# A minibinder against a Prochlorococcus DUF1499 protein

The binder covers a surface of helices and neighbouring loops on its target, a DUF1499 domain-containing protein from Prochlorococcus. This surface mixes hydrophobic side chains, positive charges and exposed backbone.

Target sequence: MTDSKSGLSPCLNPLNCVFFQKEFEDVEKTFDQLVTIAQNIPRTNVLESNENYWKAVCRSLIFRFPDDLEILKIGKKIQIKSASRYGGGDLGVNGTRVGKLLTALEKLNS

Starting binder, 68 residues: HKITKKKIKKAKKAIKDFIEYYLKEAKKYKKNYGLPDNEDDDYEYAYLLIGIQDIYDLIIYVYLILFN

The two are predicted to dock like this:
């Protein structure tokens, strides 16, 4: 559960949850770009989408392990949170997902 | 826990299906972004789209095929 005025809730278990935030010059453009990139991740089903907040569930190819991906625009910041719904550790999955999103964003703006 | 020719064939098919899945996803990605539909760079987009979670799924699945 997130409060758009307070930002995304922190990760409770860092072994299966990754949180990223950064200020951006054009947060409106950056948010739209990130949402577009995230929507094209295979097996990503959108749960919520509005001008400031986007949430989806991402499922693995064979066993369908669910991770929640959230992108929030708040002030001049973008917050990204990727978290597994269950399991003790994610074997780097959520961190890699966030890293790939950020790399794809950089390529769009390079 | 006996690895048979039948199990090896099934494991090879799983790997082939994995590769073909991401080649199809690459084509969908290029279409969504209005990029040319040529086959020369499909594998590059497939590498961009492959999630590490999918590799873990494949490894576990292949293991289950061979050792169960």
């Amino acid at each position: 559960m997130t409060d758009s005025k307070s930002g995304l809730s922190p990760c409770l278990n860092p072994l299966n949850c990754v949180f990223f935030q950064k200020e951006f010059e054009d947060v409106e453009k950056t948010f739209d770009q990130l949402v577009t990139i995230a929507q094209n991740i295979p097996r990503t089903n959108v749960l919520e989408s509005n001008e400031n907040y986007w949430k989806a569930v991402c499922r693995s190819l064979i066993f369908r392990f669910p991770d929640d991906l959230e992108i929030l625009k708040i002030g001049k910041k973008i917050q990204i949170k990727s978290a597994s719904r269950y399991g003790g550790g994610d074997l780097g999955v959520n961190g890699t997902r966030v890293g790939k999103l950020l790399t794809a964003l950089e390529k769009l703006n390079s | 826990h006996k690895i048979t020719k039948k199990k090896i064939k099934k494991a090879k098919k799983a790997i082939k299906d994995f590769i073909e899945y991401y080649l199809k996803e690459a084509k969908k990605y290029k279409k969504n972004y209005g990029l040319p539909d040529n086959e020369d760079d499909d594998y590059e987009y497939a590498y961009l789209l492959i999630g590490i979670q999918d590799i873990y799924d494949l490894i576990i699945y292949v293991y289950l095929i061979l050792f169960n």

All structures and outcomes here are computed rather than measured, so real binding may differ. Each candidate is compared with the parent sequence, meaning the best design so far. Residues belong to the binder unless marked as the target's.

## Helices 1 and 3 against the target's loops

Q: E25 in helix 1 rests on target P42. D57 in helix 3 hydrogen-bonds to target S60 and the backbone of target L61, I62 and F63. Does E25Q with D57E favour or disfavour binding?

A: The pair is predicted to disfavour binding and is dropped. No reliable bound arrangement emerges, and the two effects cannot be separated.

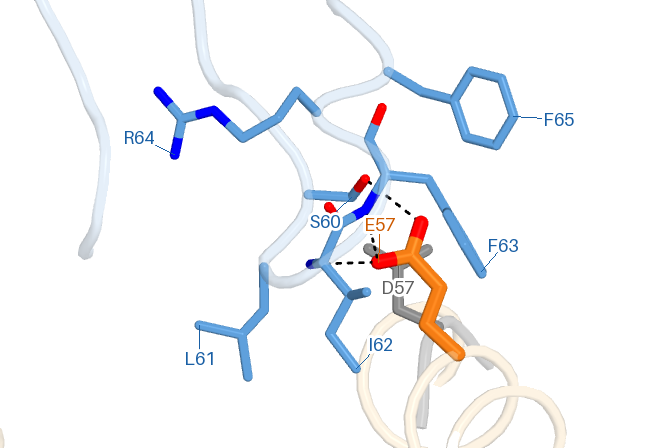
D57E beside the target's S60 to F65 stretch, with the old side chain gray, the new one orange and target residues blue. In every panel, a dashed line is a polar contact in that particular model; only those that persist from model to model count as bonds in the text.

Q: In helix 3, Q53 touches target S60 and V93, and Y61 touches target I62 and F63. In which direction does Q53E with Y61F move binding?

A: Predicted binding hardly moves, so the parent sequence stays. E53 keeps its contacts and adds a salt bridge to target R97, while F61 loses target F63. The gain and loss may offset each other.

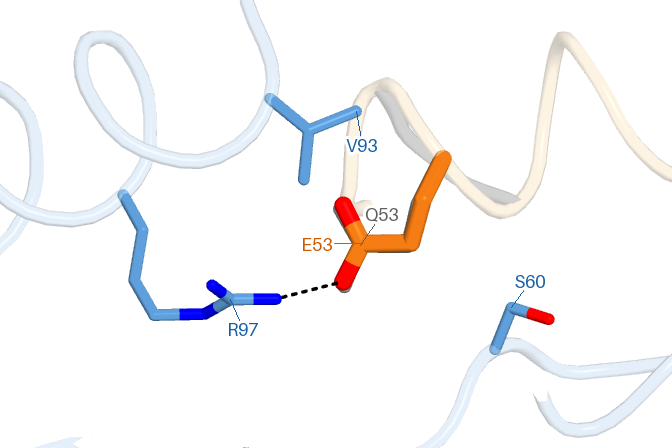
Q53E with target S60, V93 and R97.

Q: Y22 in helix 1 hydrogen-bonds to target R43, and L58 in helix 3 grazes target I62. What happens with Y22D and L58I?

A: Predicted binding decreases, and neither is kept. The binder cannot be placed with confidence. Aspartate may be too short to replace tyrosine, or the β-branched isoleucine may suit the helix less well.

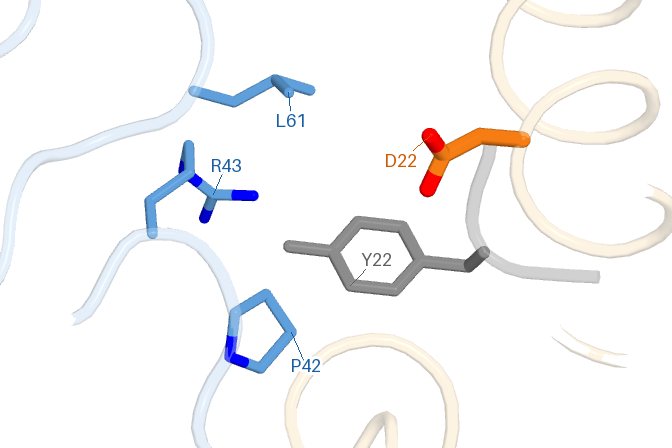
Y22D laid onto the parent sequence's pose, near target P42, R43 and L61.

## The target's helices and the loop beside them

Q: Y29 in helix 1 lies against target N40, and I52 in helix 3 against target V93 and T96. Does Y29F with I52Q leave binding unchanged?

A: No, predicted binding rises sharply, and this becomes the parent sequence. F29 adds target I37 and L108, while Q52 keeps the same neighbours. Y33 and L35 also reach target L108, and Y47 meets target K100, although Y33 loses its hydrogen bond to target N40 and Y61 its contact with target F63. Removing the hydroxyl may let helix 1 settle onto hydrophobic surface, but neither mutation can be credited alone.

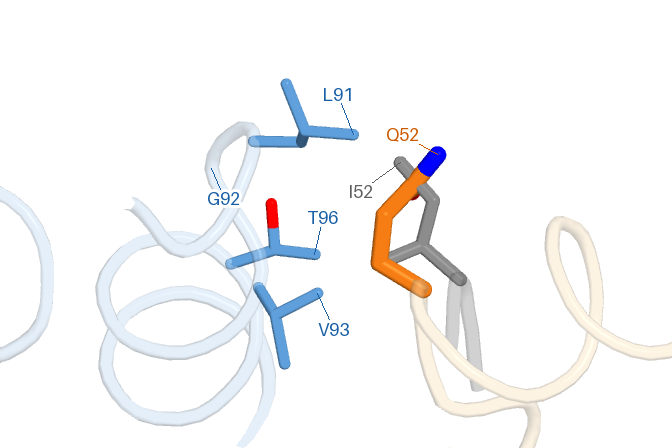
I52Q with target L91, G92, V93 and T96.

Q: D54 in helix 3 forms a salt bridge with target R43 and a hydrogen bond to the backbone of target L61. Does D54E favour or disfavour binding?

A: It strongly disfavours modelled binding and is dropped. No convincing complex emerges. Since the charge is preserved, the extra methylene probably pushes the carboxylate out of position.

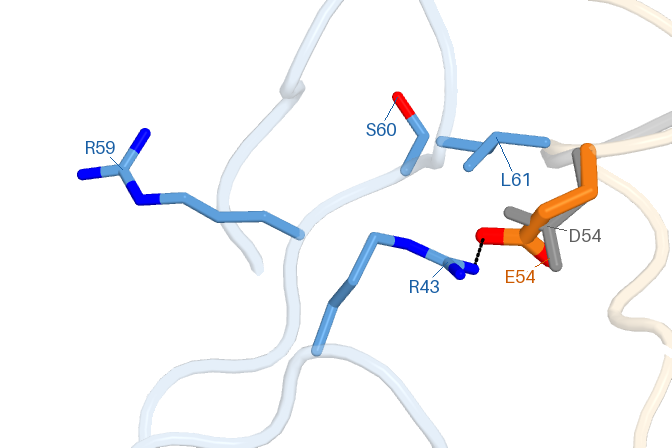
D54E with target R43, R59, S60 and L61.

Q: Y33 in helix 1 touches target T36 and L108, while Q53 now touches target S60, F65 and V93. Which way does Y33I with Q53V move binding?

A: Downward in the prediction, so the parent sequence stays. I33 adds target N40 and L48 adds target K107, but V53 loses target F65 and F29 loses target L108. This candidate alone cannot show which mutation is responsible.

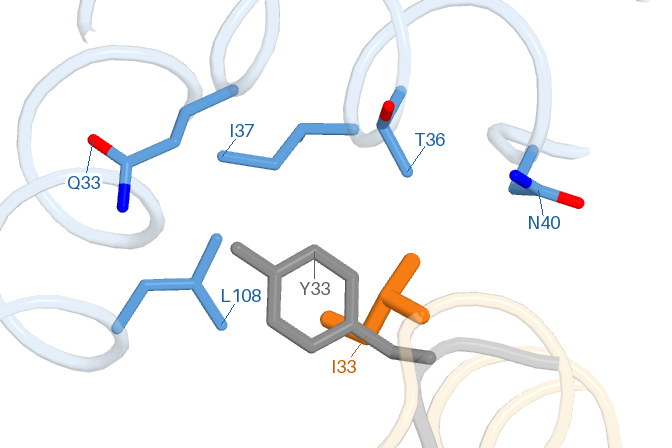
The binder's Y33I with target T36, I37, N40 and L108.

Q: D57 holds target S60 and the backbone of target L61, I62 and F63. What happens if D57N is introduced?

A: Predicted binding decreases, and aspartate stays. N57 keeps its packing and the bond to target S60 but loses the backbone bonds, and D54 stops packing against target L61. Backbone NH groups need acceptors, so a carboxylate probably serves this loop better than a neutral amide.

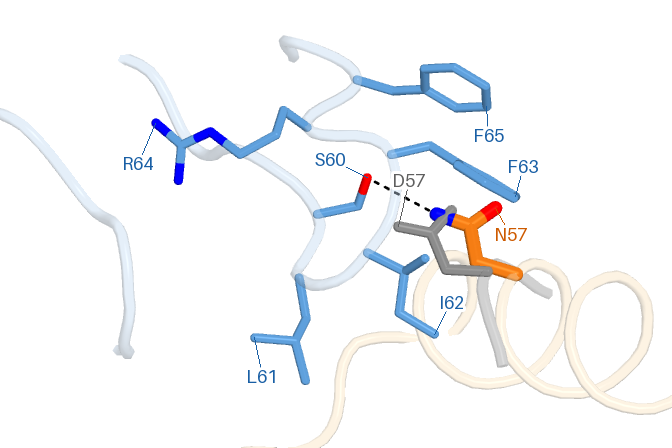
D57N beside target S60, L61, I62 and F63.

Q: Y56 in helix 3 lies against target L91 and V93 and hydrogen-bonds to the former's backbone. Does Y56L leave binding unchanged?

A: No, predicted binding falls steeply, and the mutation is dropped. The complex becomes uncertain. Leucine lacks both the ring and the hydroxyl, and either loss could matter.

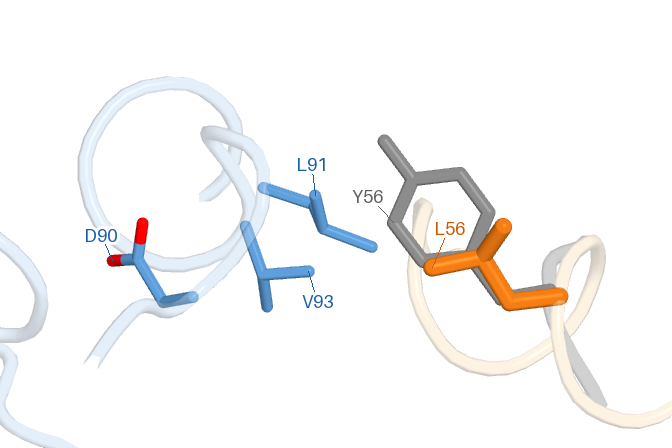
Y56L with target D90, L91 and V93.

Q: L48 in helix 2 sits against target K100, T103 and A104, and D57 bonds to the target's S60 to F63 stretch. Does L48V with D57L favour or disfavour binding?

A: The pair is expected to disfavour binding strongly and is discarded. No dependable pose is found. Leucine cannot make aspartate's side-chain hydrogen bonds, a plausible cause, though the shorter V48 may contribute.

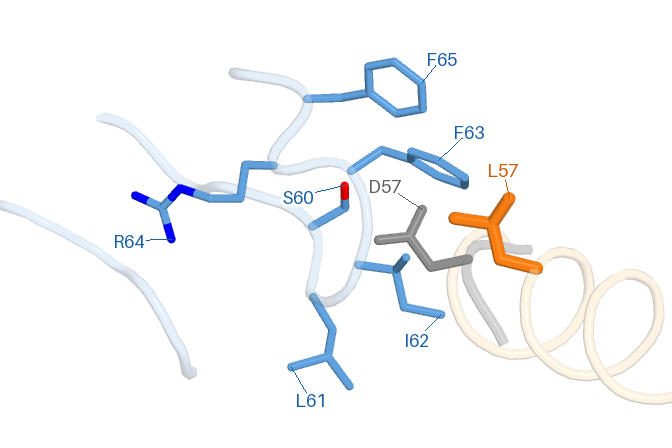
D57L beside the target's S60 to F65 stretch.

Q: Y33 touches target T36 and L108. In which direction does Y33I alone move binding?

A: Upward: predicted binding improves, and Y33I joins the parent sequence. Again I33 adds target N40, L48 adds target K107, and F29 loses target L108. A compact hydrophobic residue may fit these helices better. The result also points to Q53V as the liability in the earlier pair.

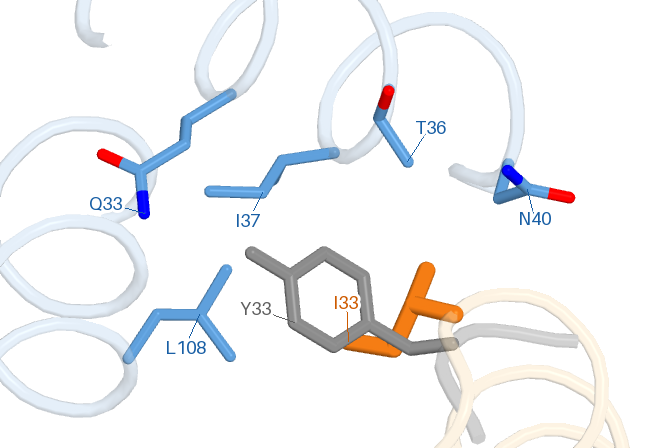
The binder's Y33I alone, near target T36, I37, N40 and L108.

## Along the binding face of helix 3

Q: Y56 contacts target V93 and both the side chain and backbone of target L91. What happens with Y56I?

A: Computed binding decreases, so tyrosine stays. I56 touches only target L91, without the hydrogen bond. Q52 gains hydrogen bonds to target T96 and the backbone of target L91, apparently too little to compensate.

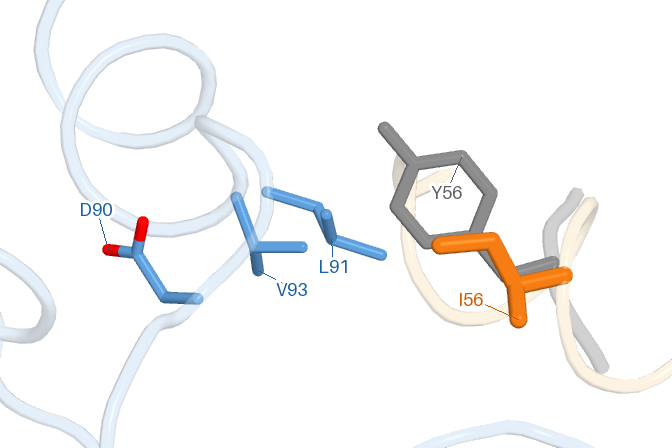
Y56I with target D90, L91 and V93.

Q: L35, in the loop after helix 1, touches target L108, and D57 bonds to the target's S60 to F63 stretch. Does L35I with D57E leave binding unchanged?

A: Yes, predicted binding is about the same, and the parent sequence stays. Both new residues keep the old contacts, although Y61 loses target I62. Glutamate seems able to serve this loop, so the first candidate's decline may reflect E25Q or the different sequence background.

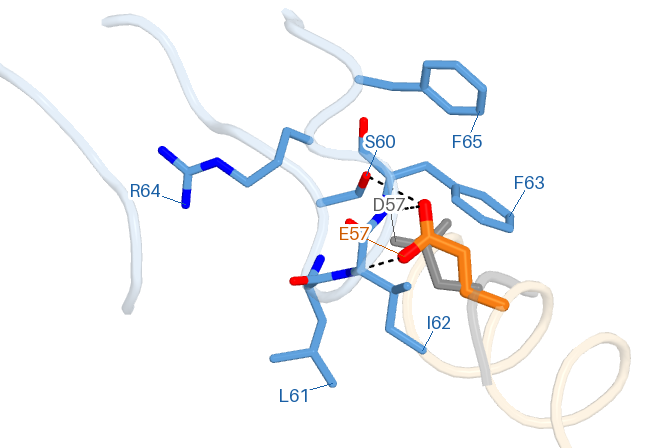
D57E beside target S60, L61, I62 and F63.

Q: Q53 sits among target S60, F65 and V93. Does Q53Y favour or disfavour binding?

A: It strongly disfavours predicted binding and is dropped. Y53 trades target S60 for target D67. Despite gains elsewhere, including hydrogen bonds from Q52, some packing is lost at L48, Q52 and Y56. The ring may be bulky enough to displace its neighbours.

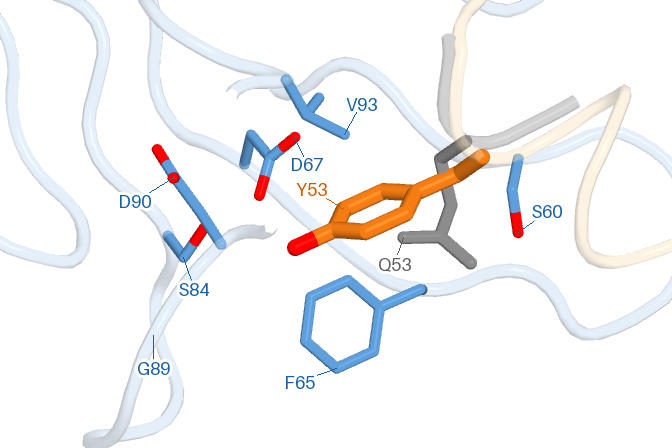
Q53Y with target S60, F65, D67 and V93.

## Helices 2 and 3 across the site

Q: E44 in helix 2 lies against target K107 and forms a salt bridge with it. Which way does E44F move binding?

A: Neither way to any clear extent in the prediction, so E44 stays. F44 touches the lysine without a salt bridge, L48 loses that lysine, and I33 gains target I37. The charge pair may be worth little, or packing may replace it.

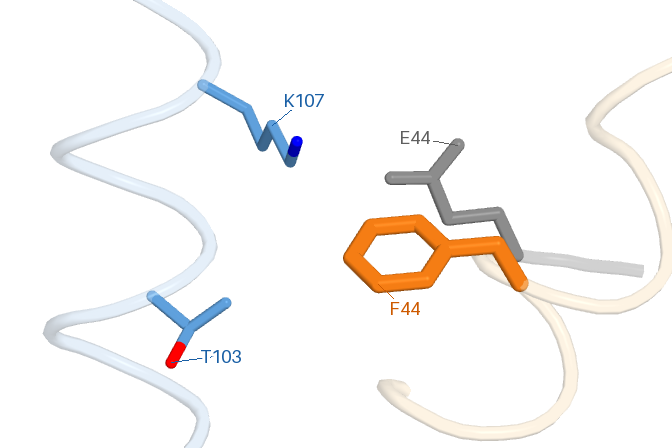
E44F with target T103 and K107.

Q: Y56 rests on target L91 and V93 and bonds to the backbone of target L91. What happens with Y56F?

A: Predicted binding decreases, and the mutation is dropped. F56 keeps the packing but loses the hydrogen bond, while Q52 again bonds to target L91 and T96. The hydroxyl itself therefore appears useful.

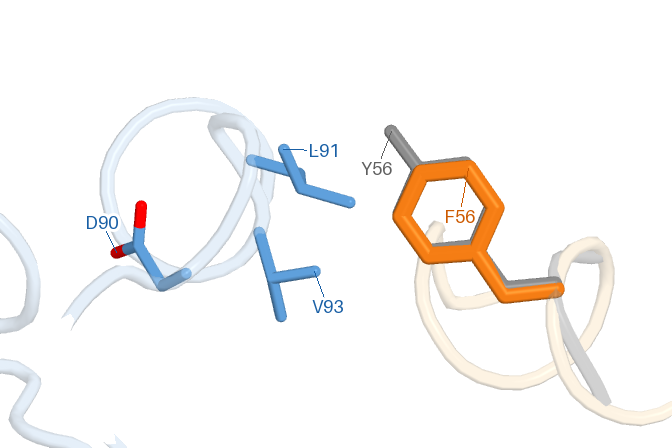
Y56F with target D90, L91 and V93.

Q: L64, late in helix 3, only brushes target F63. Does L64K leave binding unchanged?

A: No, modelled binding drops sharply, and leucine stays. K64 still brushes target F63, and Q52 gains hydrogen bonds to target L91 and T96. These contacts do not explain the loss.

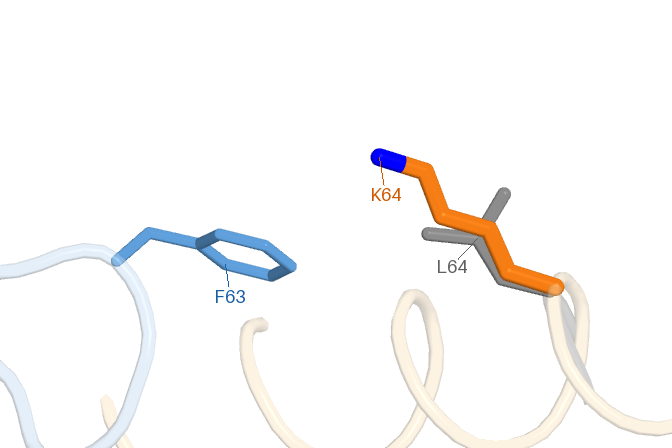
L64K beside target F63.

Q: L49 in helix 2 touches target I41 and P42. Does L49N favour or disfavour binding?

A: It is predicted to do neither and is not kept. N49 retains only target P42, suggesting that the contact with target I41 contributes little.

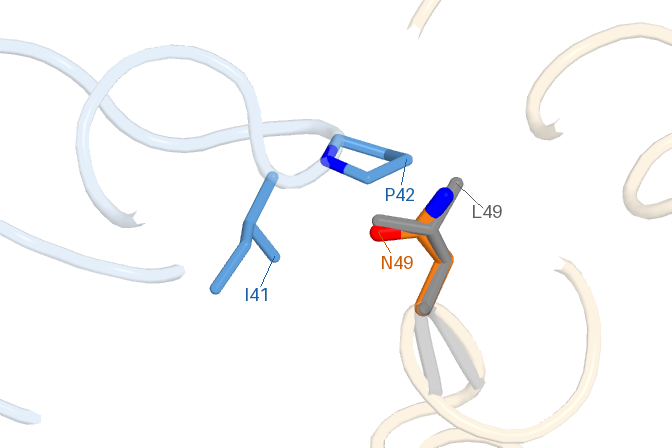
L49N with target I41 and P42.

## The whole interface

The best design carries Y29F, Y33I and I52Q and is predicted to bind far better than the start.

Final sequence: HKITKKKIKKAKKAIKDFIEYYLKEAKKFKKNIGLPDNEDDDYEYAYLLIGQQDIYDLIIYVYLILFN

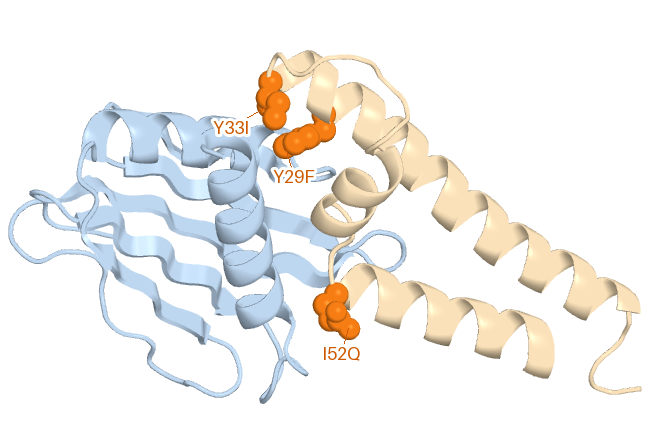
The final complex, with the target pale blue, the binder pale orange and side chains that differ from the start as orange spheres.

The predictions favour precise polar contacts from helix 3. They prefer a short aspartate at 54 for target R43 and L61, a carboxylate at 57 for the target's loop backbone, and tyrosine at 56 for both its ring and its hydroxyl. Against the target's helices they favour hydrophobic I33, along with F29 and Q52, which are tested only as a pair.

Positions 44 and 49 tolerate the replacements tried. The predictions argue against lengthening D54, removing the charge at 57, replacing Y56, putting valine or tyrosine in place of Q53, or placing lysine at 64.